Designing a minibinder against a GIY-YIG nuclease family protein

The target is a GIY-YIG nuclease family protein from Actinomycetes, possibly a single domain of it. The binder is a helical miniprotein of 78 residues.

Target sequence: MTATLPTGPILTVGRLGSLPGAAGRYFHQSLFEAIPWSRRWIFDDADIVTAIYLISDSQDRLRWLGQVNRNDGLPGRLAQHHTSPTKRAVFAKIRILHLADWTPPEAIDTIEGRCADLLQIRQSMRPRVWPSASAWPELVV

Starting binder: MEEELSPEDREKAREVFQLVQEAVRERRAAAAASSSSESAERLTSELRYLAIYLVLRLDLDERSARPIFRALMAYLRQ

Modelled complex:
């Protein structure tokens, strides 16, 4: 059974490597070596508070772009995804763009949108409405 | 029950701890030389990522691997 979720681009080294620039001064680190979905329990104790996360299928095609912050933790968000049979059928790998813990929520929203632009999915992920890439001027300076 | 790791798994866990301890030692010495609090925070975060990938490399099931990772994170938080 084919999943109903949108299928994005293959997460090549080049595409992943462009994402830190989207975070600008809020970039902290990247975990771009894929972590298997079956190993998502590692995040329960990893103390990753503020991040953009990318979930791909077994062929490294992007299936979900999301964010977490201090008020909405990564373990809980991943657990929620896992309750969906449609997502379980295709979610295979997790990658993290780790942001500074103090990143303002509006900046996180804008960074997610800038990542969507770099991944060429801003228009194709219809349920997601991201701010303009320039909505947070400090990301440019 | 988690204390009942096989001898092979205990050896692998010991090796991971040794690698992390060596990395901590090296990076803390470097941070002390720089005298920067930002360097120390980034160093701790880098060690966290190292611990993640080393634990996943053990290729153990969650029941066996989770206590190892928790112990490493407790060590890194000190």
């Amino acid at each position: 059974m084919t999943a109903t979720l949108p299928t994005g681009p293959i997460l090549t080294v080049g595409r992943l490597g462009s994402l830190p620039g989207a975070a600008g001064r809020y970039f902290h680190q990247s975990l771009f070596e894929a972590i298997p979905w079956s190993r998502r329990w590692i995040f329960d104790d990893a103390d990753i508070v503020t991040a953009i996360y990318l979930i791909s299928d077994s062929q490294d095609r992007l299936r979900w772009l999301g964010q977490v912050n201090r008020n909405d933790g990564l373990p809980g968000r991943l657990a929620q995804h896992h309750t969906s049979p449609t997502k379980r059928a295709v979610f295979a790998k997790i990658r993290i763009l780790h942001l500074a813990d103090w990143t303002p929520p509006e900046a996180i929203d804008t960074i997610e949108g800038r990542c969507a632009d770099l991944l060429q999915i801003r228009q194709s992920m219809r349920p997601r409405v991201w701010p303009s890439a320039s909505a947070w001027p400090e990301l440019v300076v | 029950m988690e204390e009942e790791l096989s001898p092979e798994d205990r050896e692998k866990a010991r090796e991971v701890f040794q690698l992390v301890q060596e990395a901590v030692r090296e990076r803390r010495a470097a941070a002390a030389a720089s005298s920067s609090s930002e360097s120390a925070e980034r160093l701790t975060s880098e060690l966290r990522y190292l611990a993640i990938y080393l634990v996943l490399r053990l290729d153990l099931d969650e029941r066996s691997a989770r206590p190892i990772f928790r112990a490493l994170m407790a060590y890194l938080r000190q």

The site spans the target's strand residues H28 to L31, I96 and H98, a helical stretch from W41 to D45, and loops carrying E33, R39, A46 and D47. The binder faces it with helices 2 and 3 and the loop between them. All structures and binding changes here are computed, with nothing measured in the lab.

Each round mutates the current lead, initially the starting binder, and is compared with it.

1. What does L60K+R70H do, in the connecting loop and helix 3? Result: predicted affinity is lower. H70 hydrogen-bonds to target D45 but lacks arginine's salt bridge, and position 60 loses its backbone hydrogen bond to target R39. Either loss could matter.

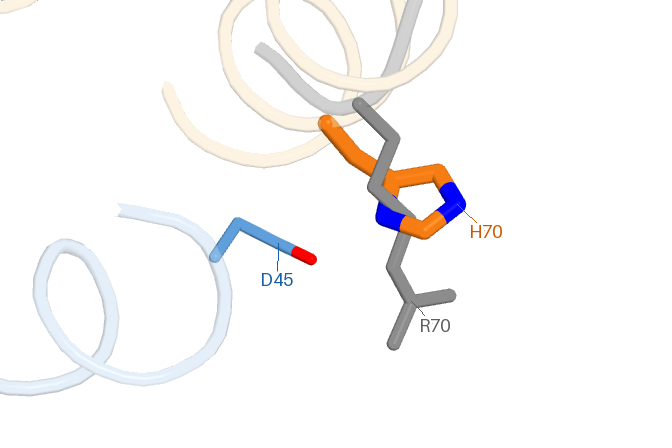
R70H beside target D45, with the old side chain gray, the new one orange and the target's residues blue. Throughout, dashed lines are the polar contacts of just the one model drawn; the text counts only contacts that most of the models share.

2. What about Y49F+Y53K, both in helix 2? Result: the pair is predicted to improve binding and becomes the current lead. Without its hydroxyl, position 49 gives up a hydrogen bond to target H98 but adds contacts with target S30, I48 and I96, suggesting a good fit to this largely nonpolar patch. Binder S45 now bonds to that histidine instead. K53 loses tyrosine's backbone bond to target E33 but places a positive charge near the acid.

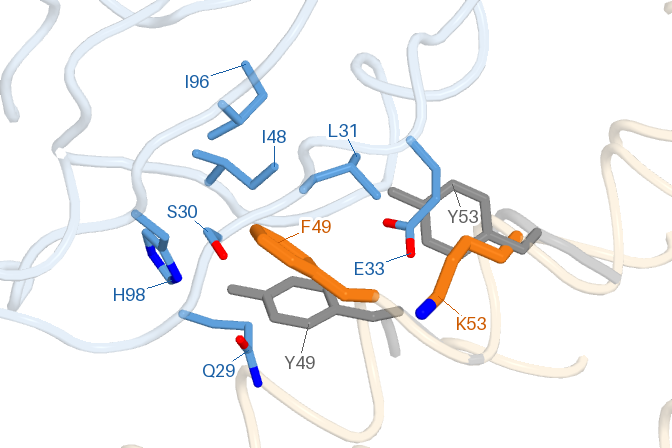
Y49F and Y53K with target Q29, S30, L31, E33, I48, I96 and H98.

3. How does S45P+K53Y+F69M fare? Result: predicted affinity drops. Proline has no hydroxyl to bond with target H98, and M69 loses phenylalanine's contact with target D45. Y53 regains the backbone bond to target E33, apparently without making up the difference.

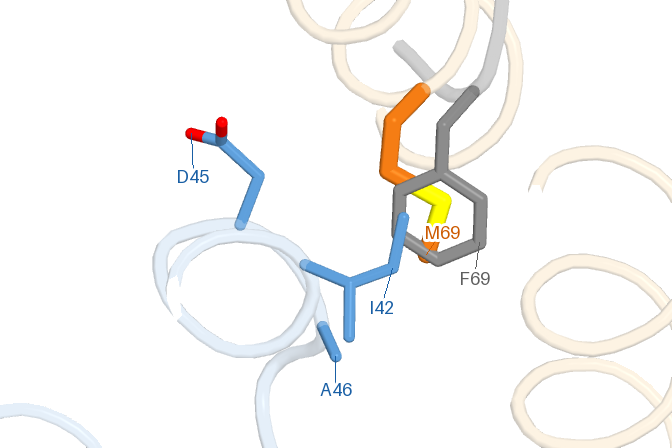
F69M with target I42, D45 and A46.

4. What happens with F49M+I52T+A65K? Result: binding is predicted to suffer greatly, and the binder cannot be placed reliably. Previously, F49 covered the target's strands, I52 met target L31 and I42, and A65 lay against target W41. Polar side chains may suit those last two nonpolar spots poorly.

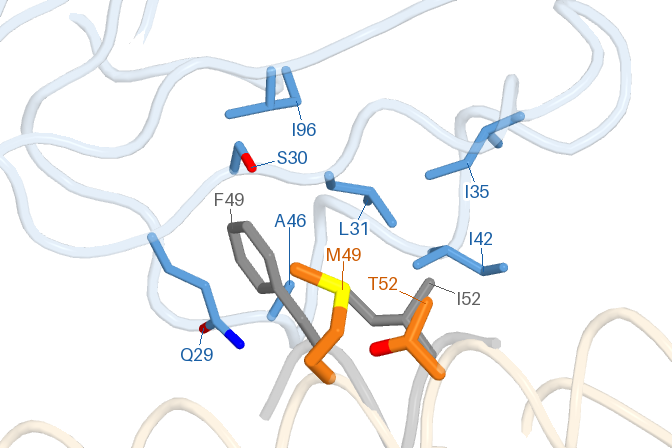
F49M and I52T with target Q29, S30, L31, I35, I42, A46 and I96.

5. And E46R+R70F, one in each interface helix? Result: predicted affinity is lower. R46 gains contact with target H28, but F70 only grazes target D45. As in round 1, removing arginine removes a salt bridge, a plausible cost.

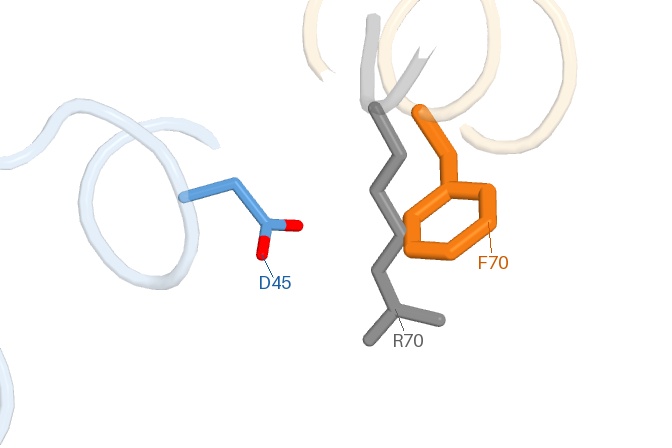
R70F beside target D45.

6. Where does D59Q+R66A+F69Y take the design? Result: predicted affinity falls sharply. Neutral Q59 loses the salt bridge to target R39, and A66 loses those to target D44 and D45. Y69 adds a hydrogen bond to the backbone of target I42, but the missing charge pairs probably outweigh it.

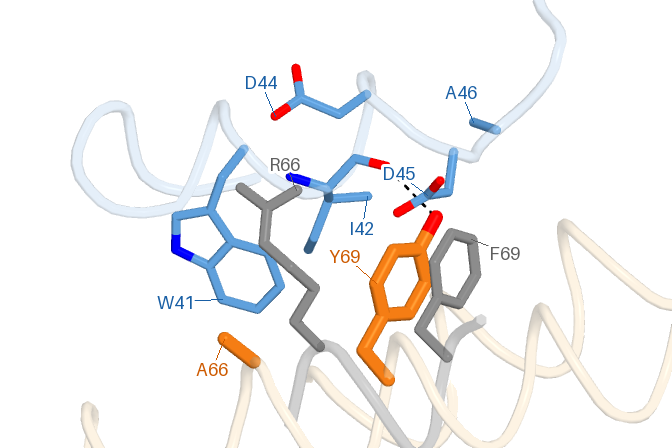
F69Y and R66A with target W41, I42, D44, D45 and A46.

7. What is the effect of R48L+R66I+R77K? Result: replacing these arginines is predicted to impair binding. L48 cannot hydrogen-bond to the backbone of target A46 and D47. I66 still touches target W41 but pairs with neither neighboring aspartate, and the shorter K77 loses the salt bridge to target D47.

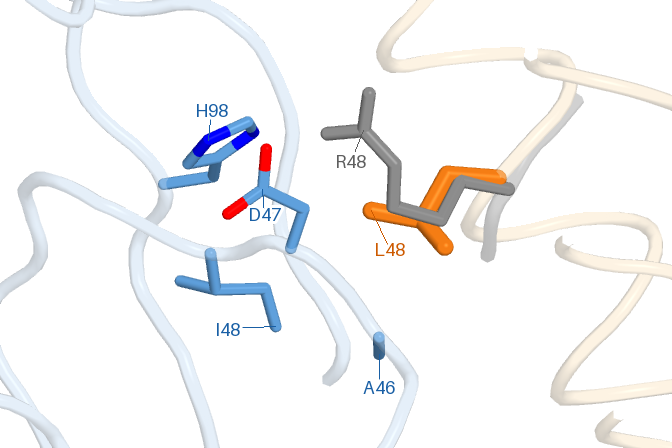
R48L with target A46, D47, I48 and H98.

8. What comes of E41N+F49P in helix 2? Result: predicted affinity is essentially unchanged, so the current lead stays. Binder E41 was only marginally in contact. P49 keeps just target Q29 and L31, while binder R48 picks up target I48 and H98. That may compensate, though the contacts do not fully explain tolerance of a helix-disrupting proline.

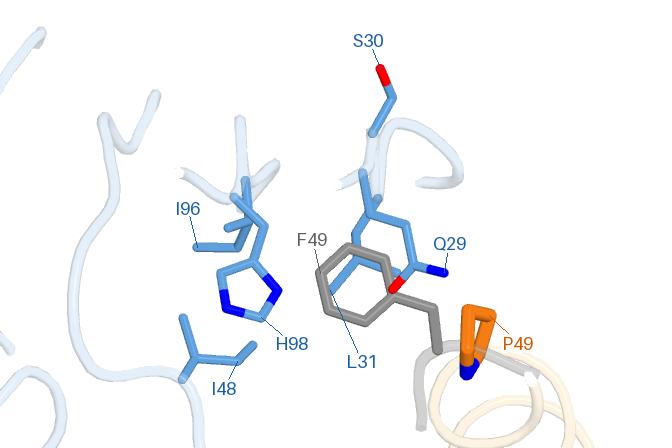
F49P with target Q29, S30, L31, I48, I96 and H98.

9. How about S45Q+R70N? Result: predicted affinity is much lower. The longer Q45 stays against target H28 but drops serine's hydrogen bond to target H98. Uncharged N70 loses the salt bridge to target D45, so both helices give up a polar link.

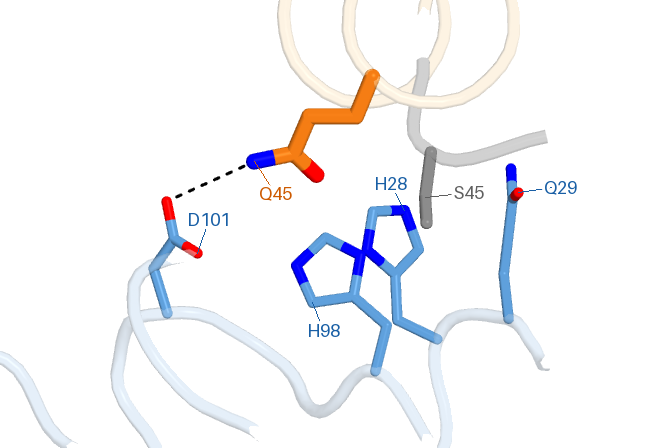
S45Q with target H28, Q29, H98 and D101.

10. What does V55I+E62Y+F69L change? Result: it is predicted to impair binding severely. I55 gains contact with target I42, and Y62 rests on target W41 as glutamate did. The smaller L69 loses target A46, as does binder R48. Looser packing may contribute, but these modest shifts hardly account for so large a drop.

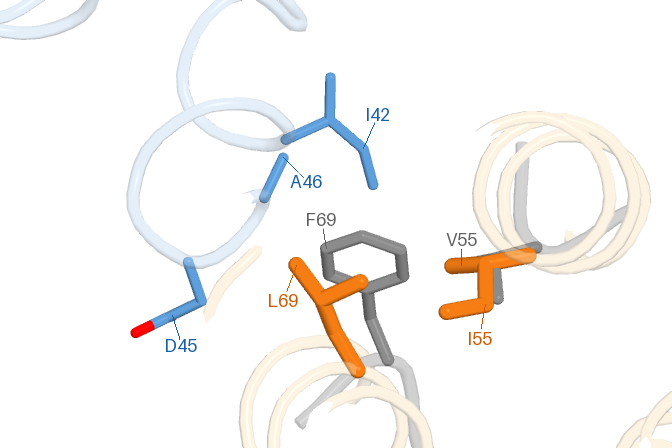
F69L and V55I with target I42, D45 and A46.

11. What if the starting tyrosines return, in F49Y+K53Y+D59E? Result: predicted affinity is lower. Their hydrogen bonds to target H98 and E33 reappear, but position 49 covers less of the strands. E59 keeps aspartate's charge yet loses the salt bridge to target R39, suggesting that length matters too.

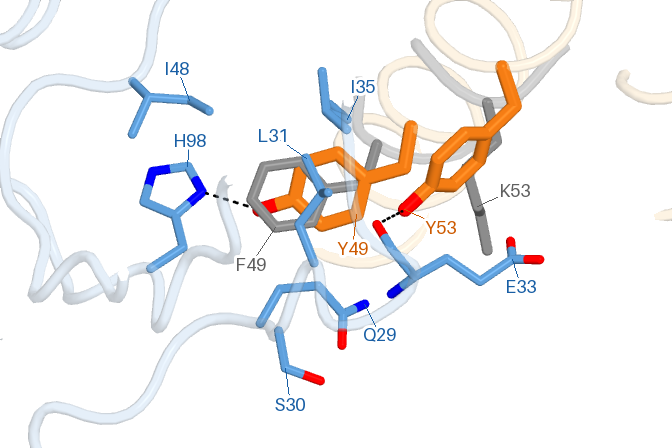
F49Y and K53Y with target Q29, S30, L31, E33, I35, I48 and H98.

12. How does S45M+R66W+M73K compare? Result: predicted affinity falls steeply. K73 makes new salt bridges to target D45 and D47, but W66 loses those to target D44 and D45, and M45 drops the hydrogen bond to target H98. Adding charge pairs elsewhere does not rescue this combination.

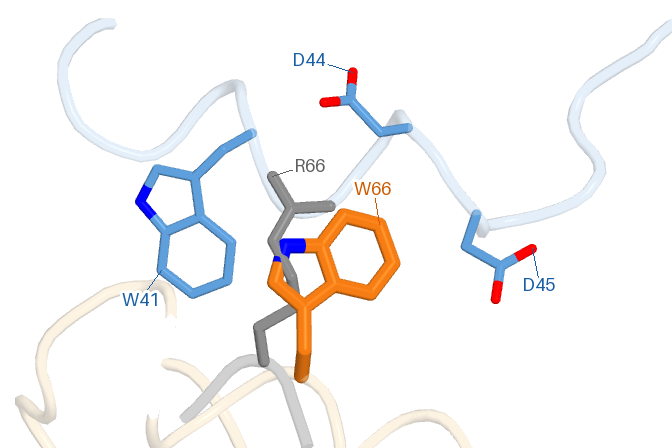
R66W with target W41, D44 and D45.

13. What follows from I52Y+R77H? Result: predicted binding is far weaker, and no dependable binding arrangement emerges. Tyrosine may be too bulky for isoleucine's place between target L31 and I42. Mostly neutral histidine would also be a poor substitute for arginine opposite target D47.

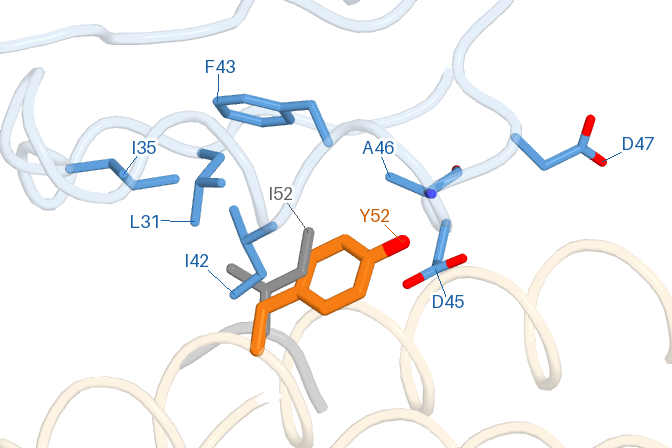
I52Y with target L31, I35, I42, F43, D45, A46 and D47.

14. And K53Y+L54G+L60A? Result: predicted affinity goes down, although Y53 adds hydrogen bonds to the backbone of target F32 and E33. Positions 54 and 60 have little or no target contact before or after. The cost may lie in losing lysine's charge, or in glycine destabilizing helix 2.

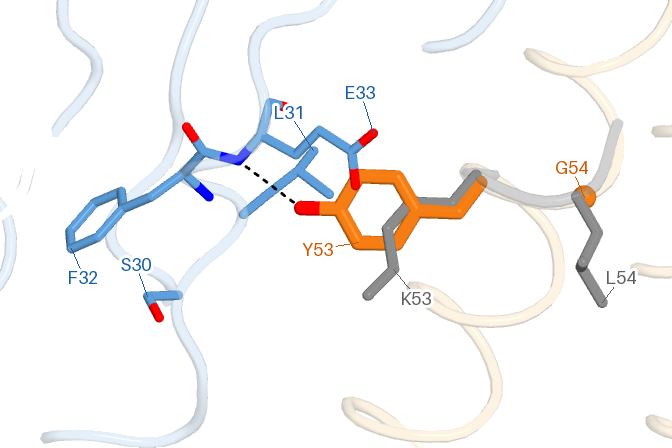
K53Y and L54G with target S30, L31, F32 and E33.

15. What does E41L+F49Y+D59Y bring? Result: these mutations are predicted to impair binding. L41 stays peripheral. Y49 again bonds to target H98 in place of binder S45 and loses target S30, I48 and I96. Y59 cannot form the salt bridge to target R39, so the blame may be shared.

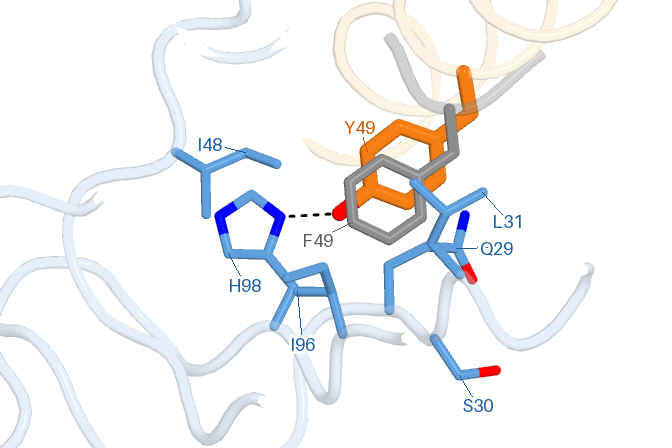
F49Y with target Q29, S30, L31, I48, I96 and H98.

16. What about S35G+S39L+R66K? Result: predicted affinity is higher, making this the current lead. K66 keeps contact with target W41 and the salt bridge to target D44, though not the one to target D45. Binder I52 now also reaches target F43. Loop position 35 and helix position 39 make no lasting target contact, and might act through the binder's fold. The contacts leave the gain largely unexplained.

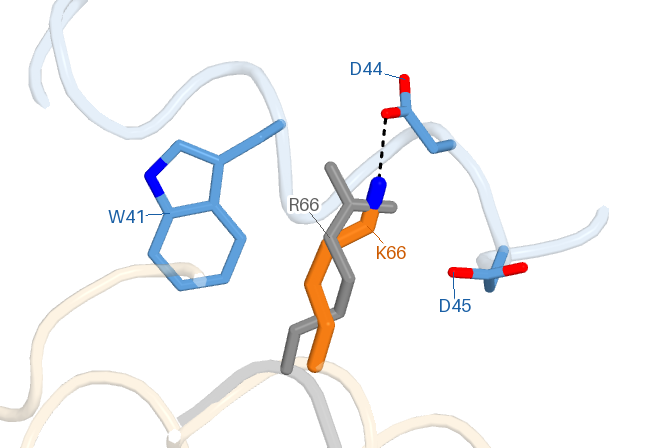
R66K with target W41, D44 and D45.

17. How does D59R+E62M turn out? Result: predicted affinity is much lower. R59 swaps an attraction to target R39 for a like charge and leaves the interface. M62 removes a negative charge near target D44 but loses contact with target W41, as does binder L56. This edge of the interface appears to loosen.

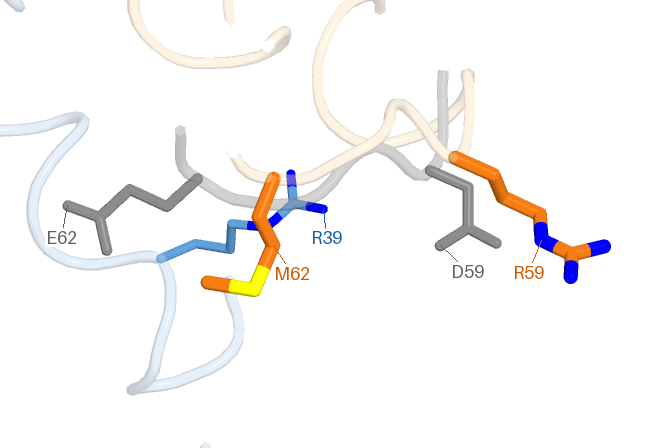
E62M and D59R near target R39, with the old binder laid onto the new pose.

The best design is the round 16 lead, which carries S35G+S39L+Y49F+Y53K+R66K. Its predicted affinity is far higher than the starting binder's, and its interface is modelled with confidence.

Final binder: MEEELSPEDREKAREVFQLVQEAVRERRAAAAASGSSELAERLTSELRFLAIKLVLRLDLDERSAKPIFRALMAYLRQ

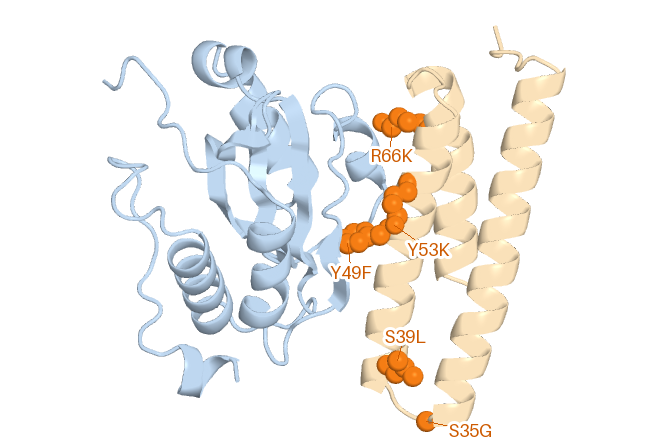
The final complex, with the target pale blue, the binder pale orange and side chains that differ from the start as orange spheres.

What does this target want? Every round combines mutations, so preferences at single positions are inferences. The predictions favor a nonpolar center: binder F49 on the strands around target L31 and I96, I52 and L56 against target I42, small A65 beside target W41, and F69 over target I42 and A46.

Around that center, they favor complementary charges. In the final model, binder K53, K66, R70 and R77 pair with target E33, D44, D45 and D47 respectively, and binder D59 pairs with target R39. Small, polar S45 hydrogen-bonds to target H98, while binder R42 and R48 bond to the target's backbone.

The predictions weigh against combinations that remove the positive charge at binder positions 66 or 70, replace S45, I52, D59 or F69, or restore tyrosine at 49 or 53.